# Shaping a minibinder for the restriction alleviation protein Lar

The target is Lar from Mucilaginibacter, or possibly one domain of it: MAEPIQIQPNIHCEPCKECGARPVIAQNRKGFMVTCPTSKKHYATAPGLVNIDEWNRFNKKSPLLTSNPYNSKAS

The starting design is an 87-residue minibinder: SEKEIEREERRMAKWLVEALVVLLKLIVKNNADKPAEEIVKGIRAQADPFINPAKQYKSPKVREEAIRAIRREADKMADKVIAAANQ

Predicted starting complex, target first:
């Protein structure tokens, strides 16, 4: 049983884009992921050091224009 | 082997403690305008869920050392916050 680590409310975390759930921290053999507790199909950060900034960047709501020039051009 | 498992678990425990420290620093940074008692409460509350993963290590030495380190890091951060508030 993977026991996820809860993140205290006084740490700012964007809600999961897909369902609005607050993220949790899961550990595997490769490190830590900031992940959605609702579904493994929702976004999770790459395994490694805890990276709440990466979670927040992915899950931050975009304005009406989803083609953000900083990011979408680079993919 | 038991030695290889212990070595792997020591590496994982180091990462677990580092993850805690990352979160504790965020608590202090993001709540610098709040009373010290509120910050300390958050620090202690954040350390608690790190105890459960540490308890899952198979090596008793690593398990004990990880739990001790988690508590030590939370206490150190809390003490720093309290000391700063008393100045």
């Amino acid at each position: 049983m993977a026991e996820p680590i809860q993140i205290q409310p006084n740490i700012h975390c964007e809600p999961c884009k897909e369902c609005g759930a607050r993220p949790v921290i899961a550990q595997n053999r490769k490190g830590f992921m900031v992940t959605c507790p609702t579904s493994k199909k929702h976004y999770a950060t790459a395994p490694g050091l805890v990276n709440i900034d990466e979670w927040n960047r992915f899950n931050k709501k975009s304005p009406l224009l989803t083609s953000n020039p900083y990011n979408s051009k680079a993919s | 082997s038991e030695k290889e498992i212990e070595r792997e678990e020591r590496r994982m425990a180091k990462w677990l403690v580092e993850a805690l420290v990352v979160l504790l620093k965020l608590i202090v940074k993001n709540n610098a305008d709040k009373p010290a008692e509120e910050i300390v409460k958050g620090i202690r509350a954040q350390a608690d869920p790190f105890i459960n993963p540490a308890k899952q290590y198979k090596s008793p030495k690593v398990r004990e050392e990880a739990i001790r380190a988690i508590r030590r890091e939370a206490d150190k951060m809390a003490d720093k916050v309290i000391a700063a508030a008393n100045q």

The site combines a hydrophobic surface, including target Ile5, Ile11, Ile25, Phe32, Val50 and Ile52, with a loop offering backbone hydrogen bonds at Gln6, Gln8 and Asn10. The binder's first helix covers most of the hydrophobic surface, while its second lies along target Ile5 to Gln8.

Nothing here is measured; every structure and outcome is a computed prediction. Each candidate is made from the running best, initially the starting design, and compared with it.

## 1. Binder positions 18 and 23

What do aspartate in place of Glu18 and alanine in place of Leu23 do to affinity for the target? They lower predicted affinity sharply, and both are dropped.

In the starting design's first helix, Leu23 nestles against target Ile11, Ile25 and Ile52, while Glu18 only grazes target Leu49. The candidate cannot be placed reliably on the target. Removing most of a central hydrophobic side chain is the likelier cause, though neither mutation is tested alone.

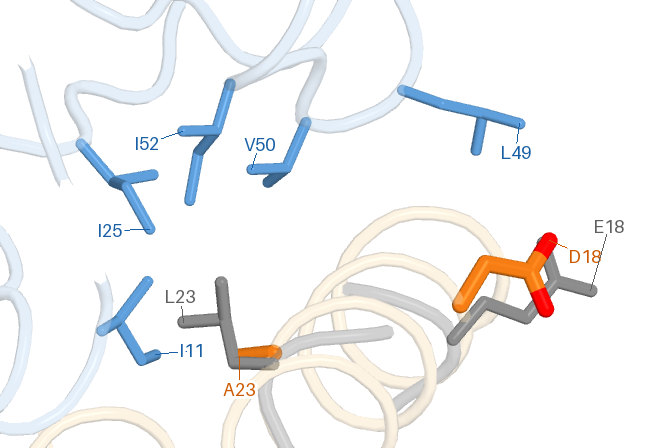
Aspartate in place of Glu18 and alanine in place of Leu23, with old side chains gray, new ones orange, and target Ile11, Ile25, Leu49 and Ile52 blue. Here and below, any dashes link polar atoms that lie close in one sampled model; only those that persist from model to model count as bonds in the text.

## 2. Binder position 19

How is binding affected by tryptophan in place of Ala19? Very negatively, according to the prediction, so alanine stays.

Ala19 sets its methyl group against target Phe32 and Val50. With tryptophan, no convincing binding arrangement emerges. The first helix probably runs too close to the target here to admit a double ring.

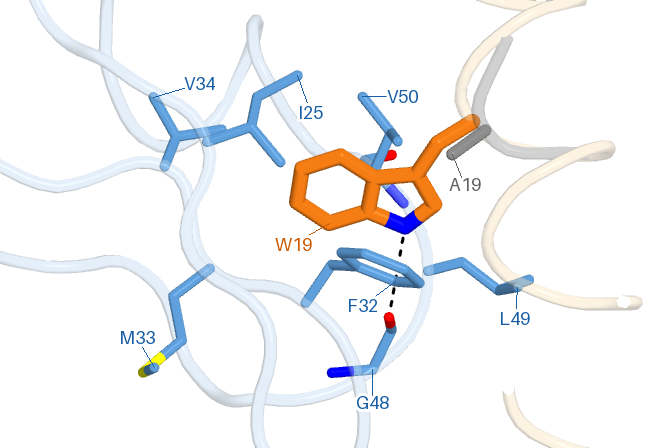
Tryptophan in place of Ala19, near target Ile25, Phe32, Leu49 and Val50.

## 3. Binder positions 23 and 26

Do tryptophan in place of Leu23 and valine in place of Leu26 make the binder less effective? Yes, it is predicted to bind far less effectively, and neither is kept.

Both leucines touch target Ile11 and Ile52, and Leu23 also reaches target Ile25. After the mutations, the binder's placement becomes uncertain. Tryptophan may crowd this patch while the shorter valine leaves a gap, but their effects cannot be separated.

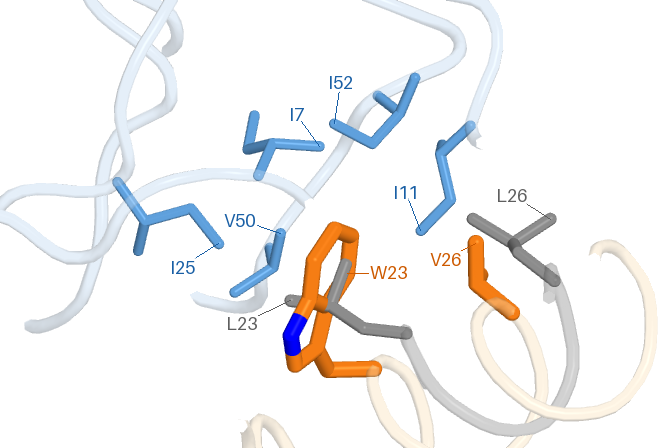
Tryptophan in place of Leu23 and valine in place of Leu26, near target Ile11, Ile25 and Ile52.

## 4. Binder positions 11 and 57

Will lysine in place of Arg11 and arginine in place of Tyr57 let the binder engage the target more strongly? No, about as strongly in the model, so the starting design stands.

Arg11, in the first helix, only brushes target Arg29, and lysine finds no lasting partner. Position 57 lies in a binder loop and makes no consistent contact with either side chain, so there seems to be little to gain or lose.

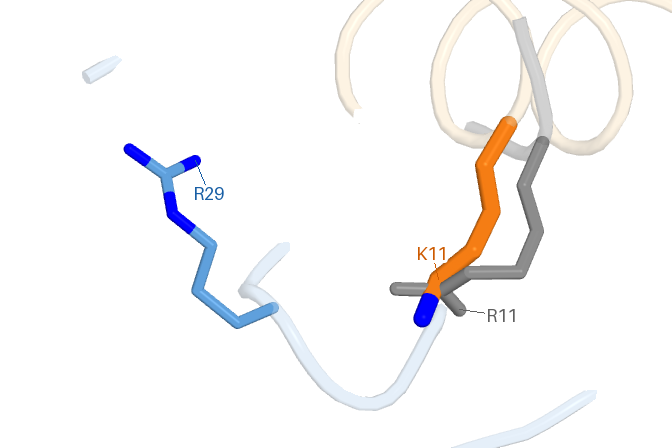
Lysine in place of Arg11, beside target Arg29.

## 5. Binder positions 15 and 53

Would you expect leucine in place of Trp15 and histidine in place of Pro53 to destabilise the complex? No, the complex is predicted to be stabilised, and this candidate becomes the running best.

Trp15 lies across target Lys30, Gly31 and Phe32, of which leucine keeps only Phe32. In the second helix, histidine preserves proline's contact with target Ile5 and adds hydrogen bonds to target Gln27 and the Glu3 backbone. Binder Met12 also settles against target Gln27. Bonds that proline's side chain cannot make are a plausible explanation, but the credit belongs to the pair.

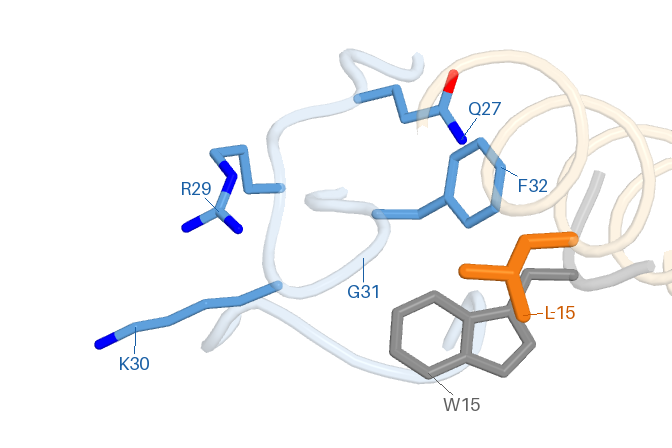
Leucine in place of Trp15, near target Gln27, Lys30, Gly31 and Phe32.

## 6. Binder position 50

Could tyrosine in place of Phe50 cost the binder some of its grip? Yes, the modelled grip loosens greatly, and phenylalanine stays.

Either ring rests on target Ile5 from the second helix. Elsewhere, binder Arg11 loses a hydrogen bond that it makes to the target Arg29 backbone in the running best. Tyrosine's hydroxyl may be costly to bury in nonpolar surroundings, though the contacts alone do not explain so large a drop.

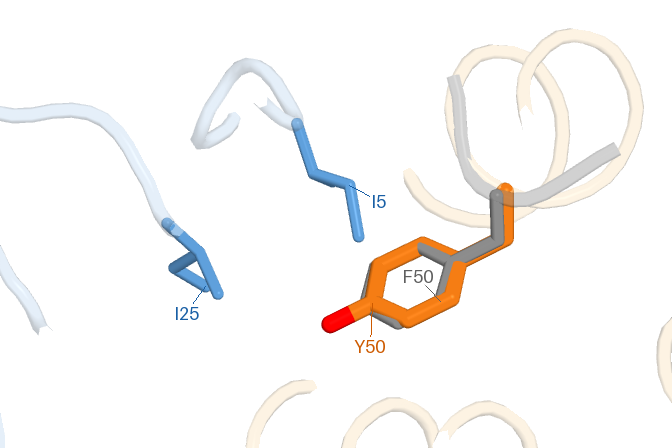
Tyrosine in place of Phe50, near target Ile5 and Ile25.

## 7. Binder position 46

Can you tell what methionine in place of Gln46 does to affinity? It lowers the computed affinity, so glutamine remains.

From the second helix, Gln46 hydrogen-bonds to the backbone of target Gln6 and Gln8. Methionine still lies against Gln8 but has no amide to make those bonds, which probably accounts for the decline. Binder His53 gains a contact with target Ala2, while binder Leu26 loses target Ile11.

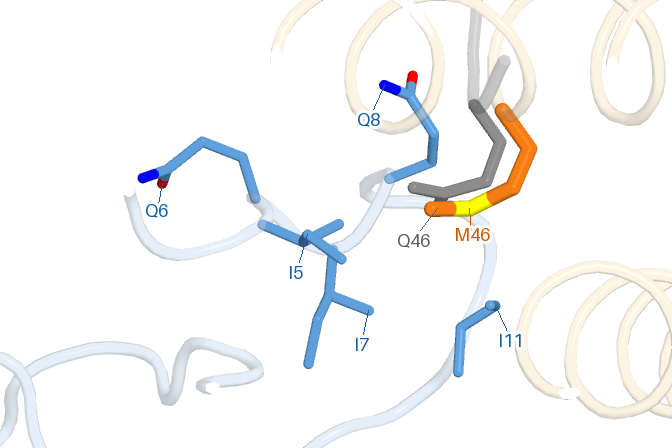
Methionine in place of Gln46, near target Gln6, Ile7 and Gln8.

## 8. Binder position 56

How is binding affected by lysine in place of Gln56? Hardly at all in the prediction, and the running best is unchanged.

Gln56, at the end of the second helix, touches target Ala2, whereas lysine merely skims target Met1. This peripheral contact with the target's N-terminus appears to matter little.

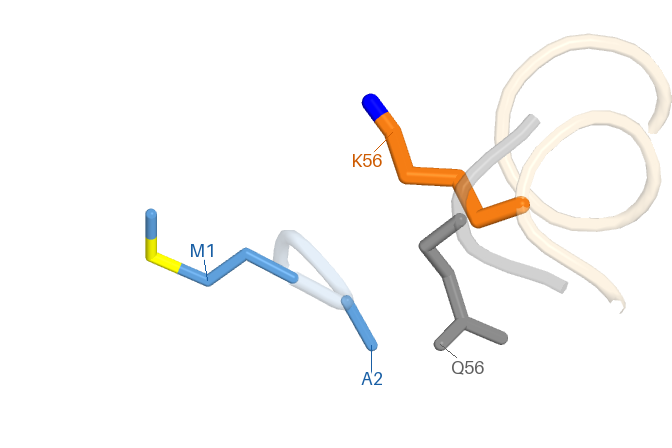
Lysine in place of Gln56, near target Met1 and Ala2.

## 9. Binder position 27

Does phenylalanine in place of Ile27 render the binder less effective? Yes, its predicted binding is much poorer, and the mutation is discarded.

Both side chains reach from the first helix to target Asn10 and Ile11, so the contacts do not reveal the cause. A broad, rigid ring may fit this loop less comfortably than a smaller aliphatic group.

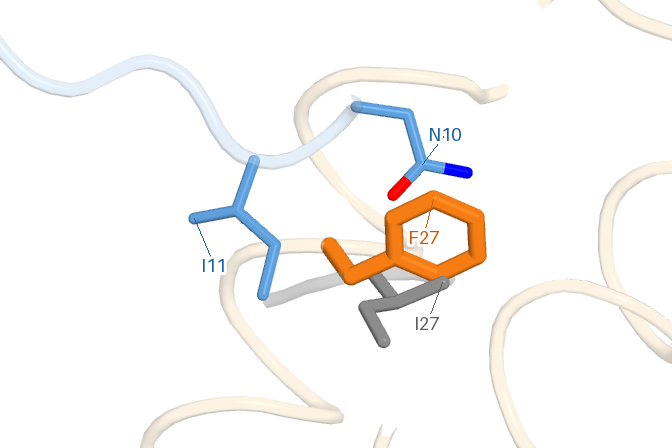
Phenylalanine in place of Ile27, beside target Asn10 and Ile11.

## 10. Binder positions 11 and 42

Will aspartate in place of Arg11 and leucine in place of Gly42 let the binder engage more strongly? No, far less strongly in the model, and neither carries forward.

Aspartate gives up arginine's hydrogen bond to the target Arg29 backbone. In the second helix, Gly42 scarcely meets target Gln8 and Asn10, whereas leucine presses against Asn10. Meanwhile binder Ile27 loses its contact with Asn10, binder Asn31 loses its bond to that residue's backbone, and binder Pro49 leaves target Ile5. Leucine may wedge the target loop away, although either mutation could contribute.

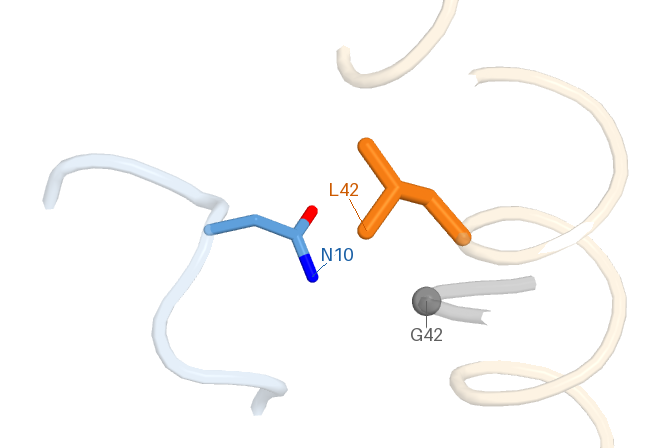
Leucine in place of Gly42, beside target Asn10.

## 11. Binder position 22

Would you expect isoleucine in place of Val22 to destabilise the complex? No, the modelled complex is more stable, making this the running best.

Val22 rests on target Val50, while isoleucine only lightly touches target Leu49 and Val50. Farther along the first helix, binder Asn30 gains a hydrogen bond to the target His12 backbone. The benefit may therefore come from a subtle reseating of the helix.

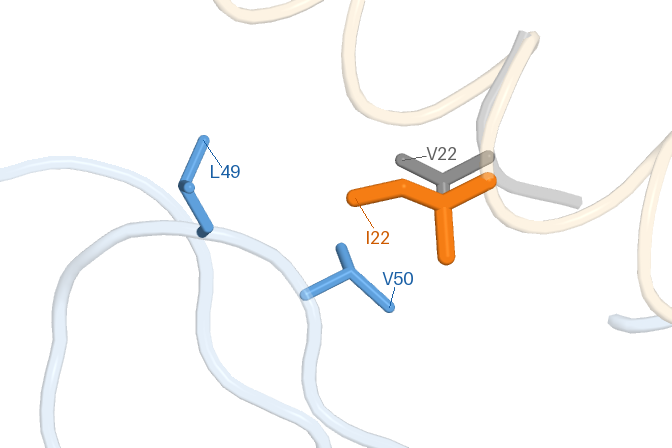
Isoleucine in place of Val22, near target Leu49 and Val50.

## 12. Binder position 45

Could serine in place of Ala45 cost the binder some grip? Yes, the predicted grip loosens, so alanine is retained.

Both residues touch target Gln8 and hydrogen-bond to it through their own backbone, leaving the result unexplained by contacts. Serine is more polar and less inclined to form a helix, and either property might count against it in the second helix.

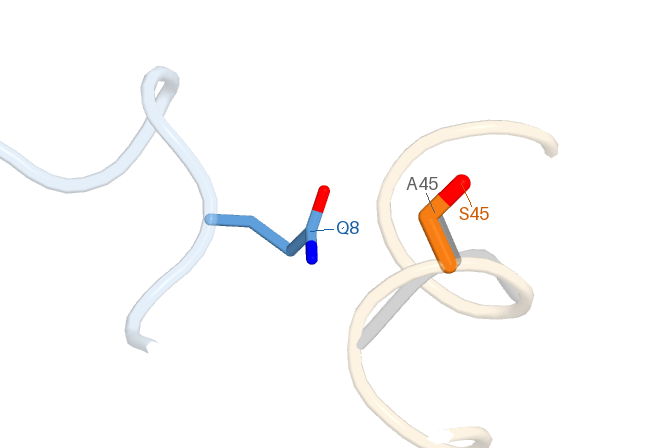
Serine in place of Ala45, beside target Gln8.

## 13. Binder position 49

What does phenylalanine in place of Pro49 do to affinity? It lowers predicted affinity, and proline stays.

Pro49 sits against target Ile5, whereas phenylalanine meets target Gln6 and Gln8. Binder Met12 and Gln56 gain hydrogen bonds to target Gln27 and Glu3 respectively, and binder Ala19 picks up target Phe32. However, binder Asn30 loses its bond to target His12, and binder Ile27 and His53 lose their packing against target Asn10 and Gln27. The ring seems to rearrange the interface at a net cost.

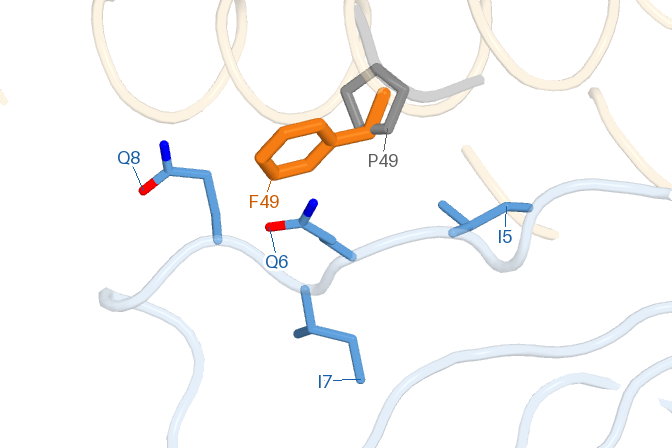
Phenylalanine in place of Pro49, along target Ile5 to Gln8.

## 14. Binder positions 23 and 27

How is binding affected by lysine in place of Leu23 and asparagine in place of Ile27? It is predicted to suffer severely, and both are dropped.

Between them, the original side chains cover target Asn10, Ile11, Ile25 and Ile52. The candidate has no dependable docked position. Burying a charge and an amide against this largely nonpolar surface probably costs too much, though their shares are unknown.

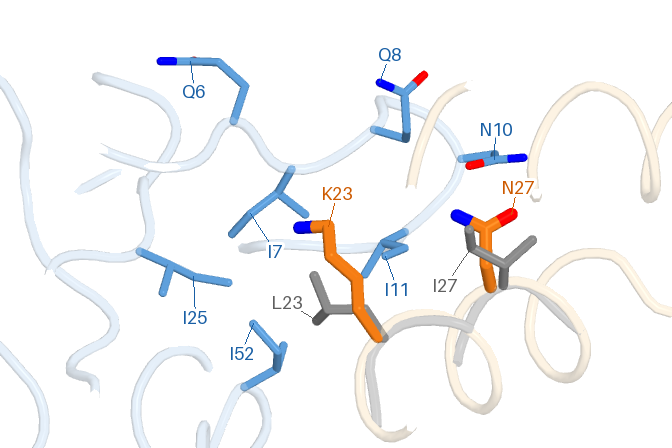
Lysine in place of Leu23 and asparagine in place of Ile27, overlaid on the earlier design's pose near target Asn10, Ile11, Ile25 and Ile52.

## 15. Binder position 16

Does tryptophan in place of Leu16 make the binder less effective? Yes, it is expected to bind less effectively, so leucine remains.

Leu16, in the first helix, touches target Phe32. Tryptophan also reaches target Ile5 and hydrogen-bonds to target Gln27, but its neighbours shift. Binder Met12 loses Gln27, binder Arg11 loses its bond to target Arg29, and binder Ala19 trades target Val50 for Phe32 as binder Ile22 takes up Val50. That disturbance may outweigh the added contacts.

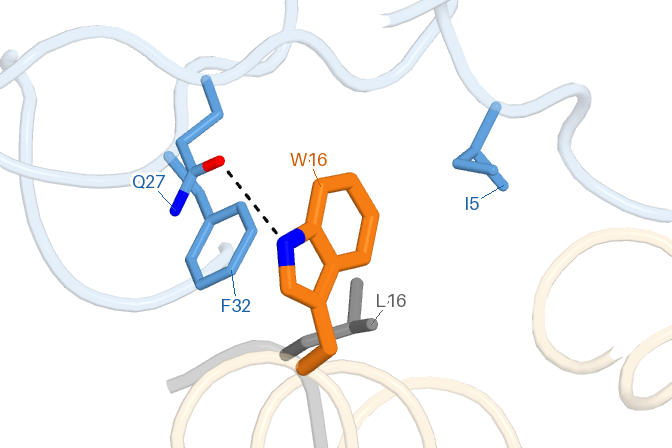
Tryptophan in place of Leu16, near target Ile5, Gln27 and Phe32.

## 16. Binder position 26

Will glutamine in place of Leu26 let the binder engage more strongly? No, less strongly by prediction, and leucine is kept.

Leu26 bridges target Ile11 and Ile52, while glutamine holds only Ile11. Its polar amide is probably a poor partner for two hydrocarbon side chains.

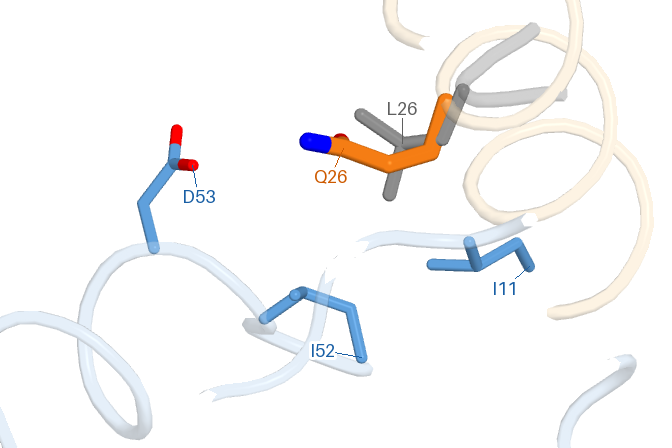
Glutamine in place of Leu26, near target Ile11, Ile52 and Asp53.

## 17. Binder position 27

Would you expect leucine in place of Ile27 to destabilise the complex? No, computed stability rises, and this candidate becomes the running best.

Leucine touches target Asn10 and Ile11, just as isoleucine and phenylalanine do, so the partners alone cannot explain the gain. Leucine keeps isoleucine's size but branches farther from the backbone, which may suit both the helix and the target loop without phenylalanine's bulk.

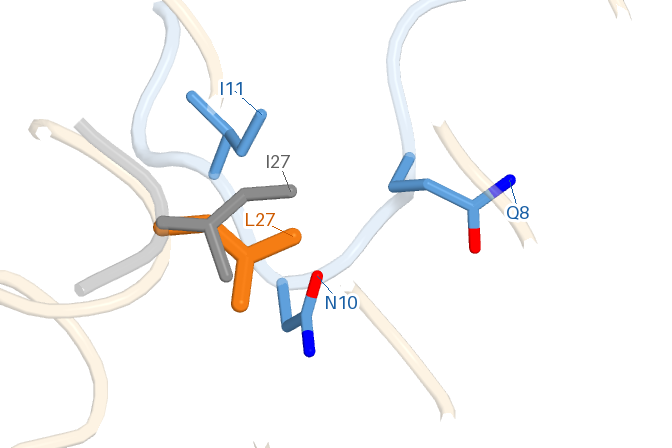
Leucine in place of Ile27, near target Gln8, Asn10 and Ile11.

## 18. Binder position 16

Could valine in place of Leu16 cost the binder some of its grip? Yes, the predicted grip loosens drastically, and leucine stays.

Valine still touches target Phe32, but binder Met12 loses target Gly31 and Phe32, and binder Glu18 loses target Leu49. In exchange, binder Ala19 meets Phe32, and the backbones of binder Met12 and Ala45 bond to target Gln27 and Gln8 respectively. Since tryptophan also does worse, leucine's intermediate size may seat this stretch of helix best.

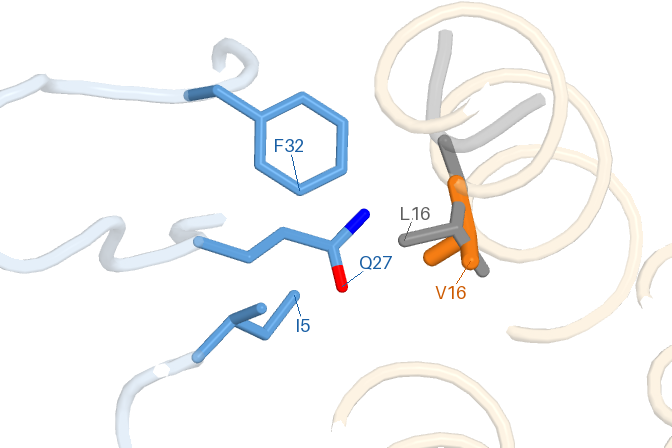
Valine in place of Leu16, near target Ile5, Gln27 and Phe32.

## What this target wants from a binder

The overall best is candidate 17, predicted to bind far better than the starting design. It carries leucine in place of Trp15, isoleucine in place of Val22, leucine in place of Ile27 and histidine in place of Pro53.

Its sequence is: SEKEIEREERRMAKLLVEALVILLKLLVKNNADKPAEEIVKGIRAQADPFINHAKQYKSPKVREEAIRAIRREADKMADKVIAAANQ

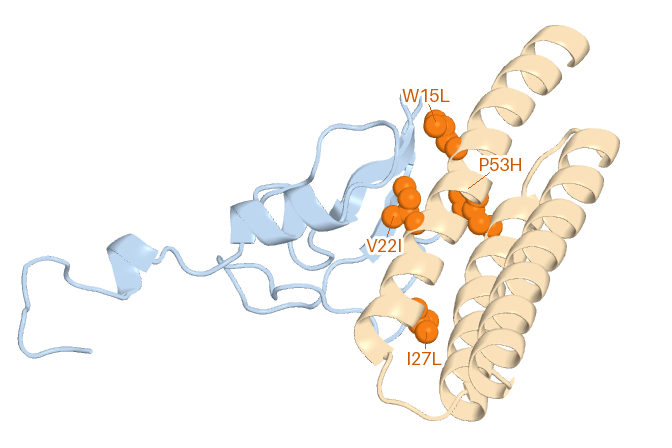
The final complex, with the target pale blue, the binder pale orange and side chains that differ from the start as orange spheres.

Along the binder's first helix, the predictions favor aliphatic side chains of closely matched size. Leu23, Leu26 and Leu27 gather around target Ile11, with Leu23 also reaching target Ile25 and Ile52. Binder Met12, Leu15 and Leu16 meet target Phe32, while the small Ala19 faces target Val50 and binder Ile22 faces target Leu49.

In the second helix, they favor Pro49 and Phe50 against target Ile5, and Ala45 against target Gln8. Polar side chains suit places with hydrogen-bond partners: binder Asn30, Asn31 and Gln46 hold the target backbone from Gln6 to His12, and binder His53, introduced only together with Leu15, bonds to target Gln27. Binder positions 56 and 57 tolerate the changes tried.

The predictions argue against aromatic bulk at binder positions 16, 19, 27 and 49, valine at 16, added hydroxyls at 45 and 50, a polar side chain at 26, and losing the amide at 46. Replacing Leu23, enlarging Gly42 or reversing Arg11's charge also looks risky, though that evidence comes only from paired mutations.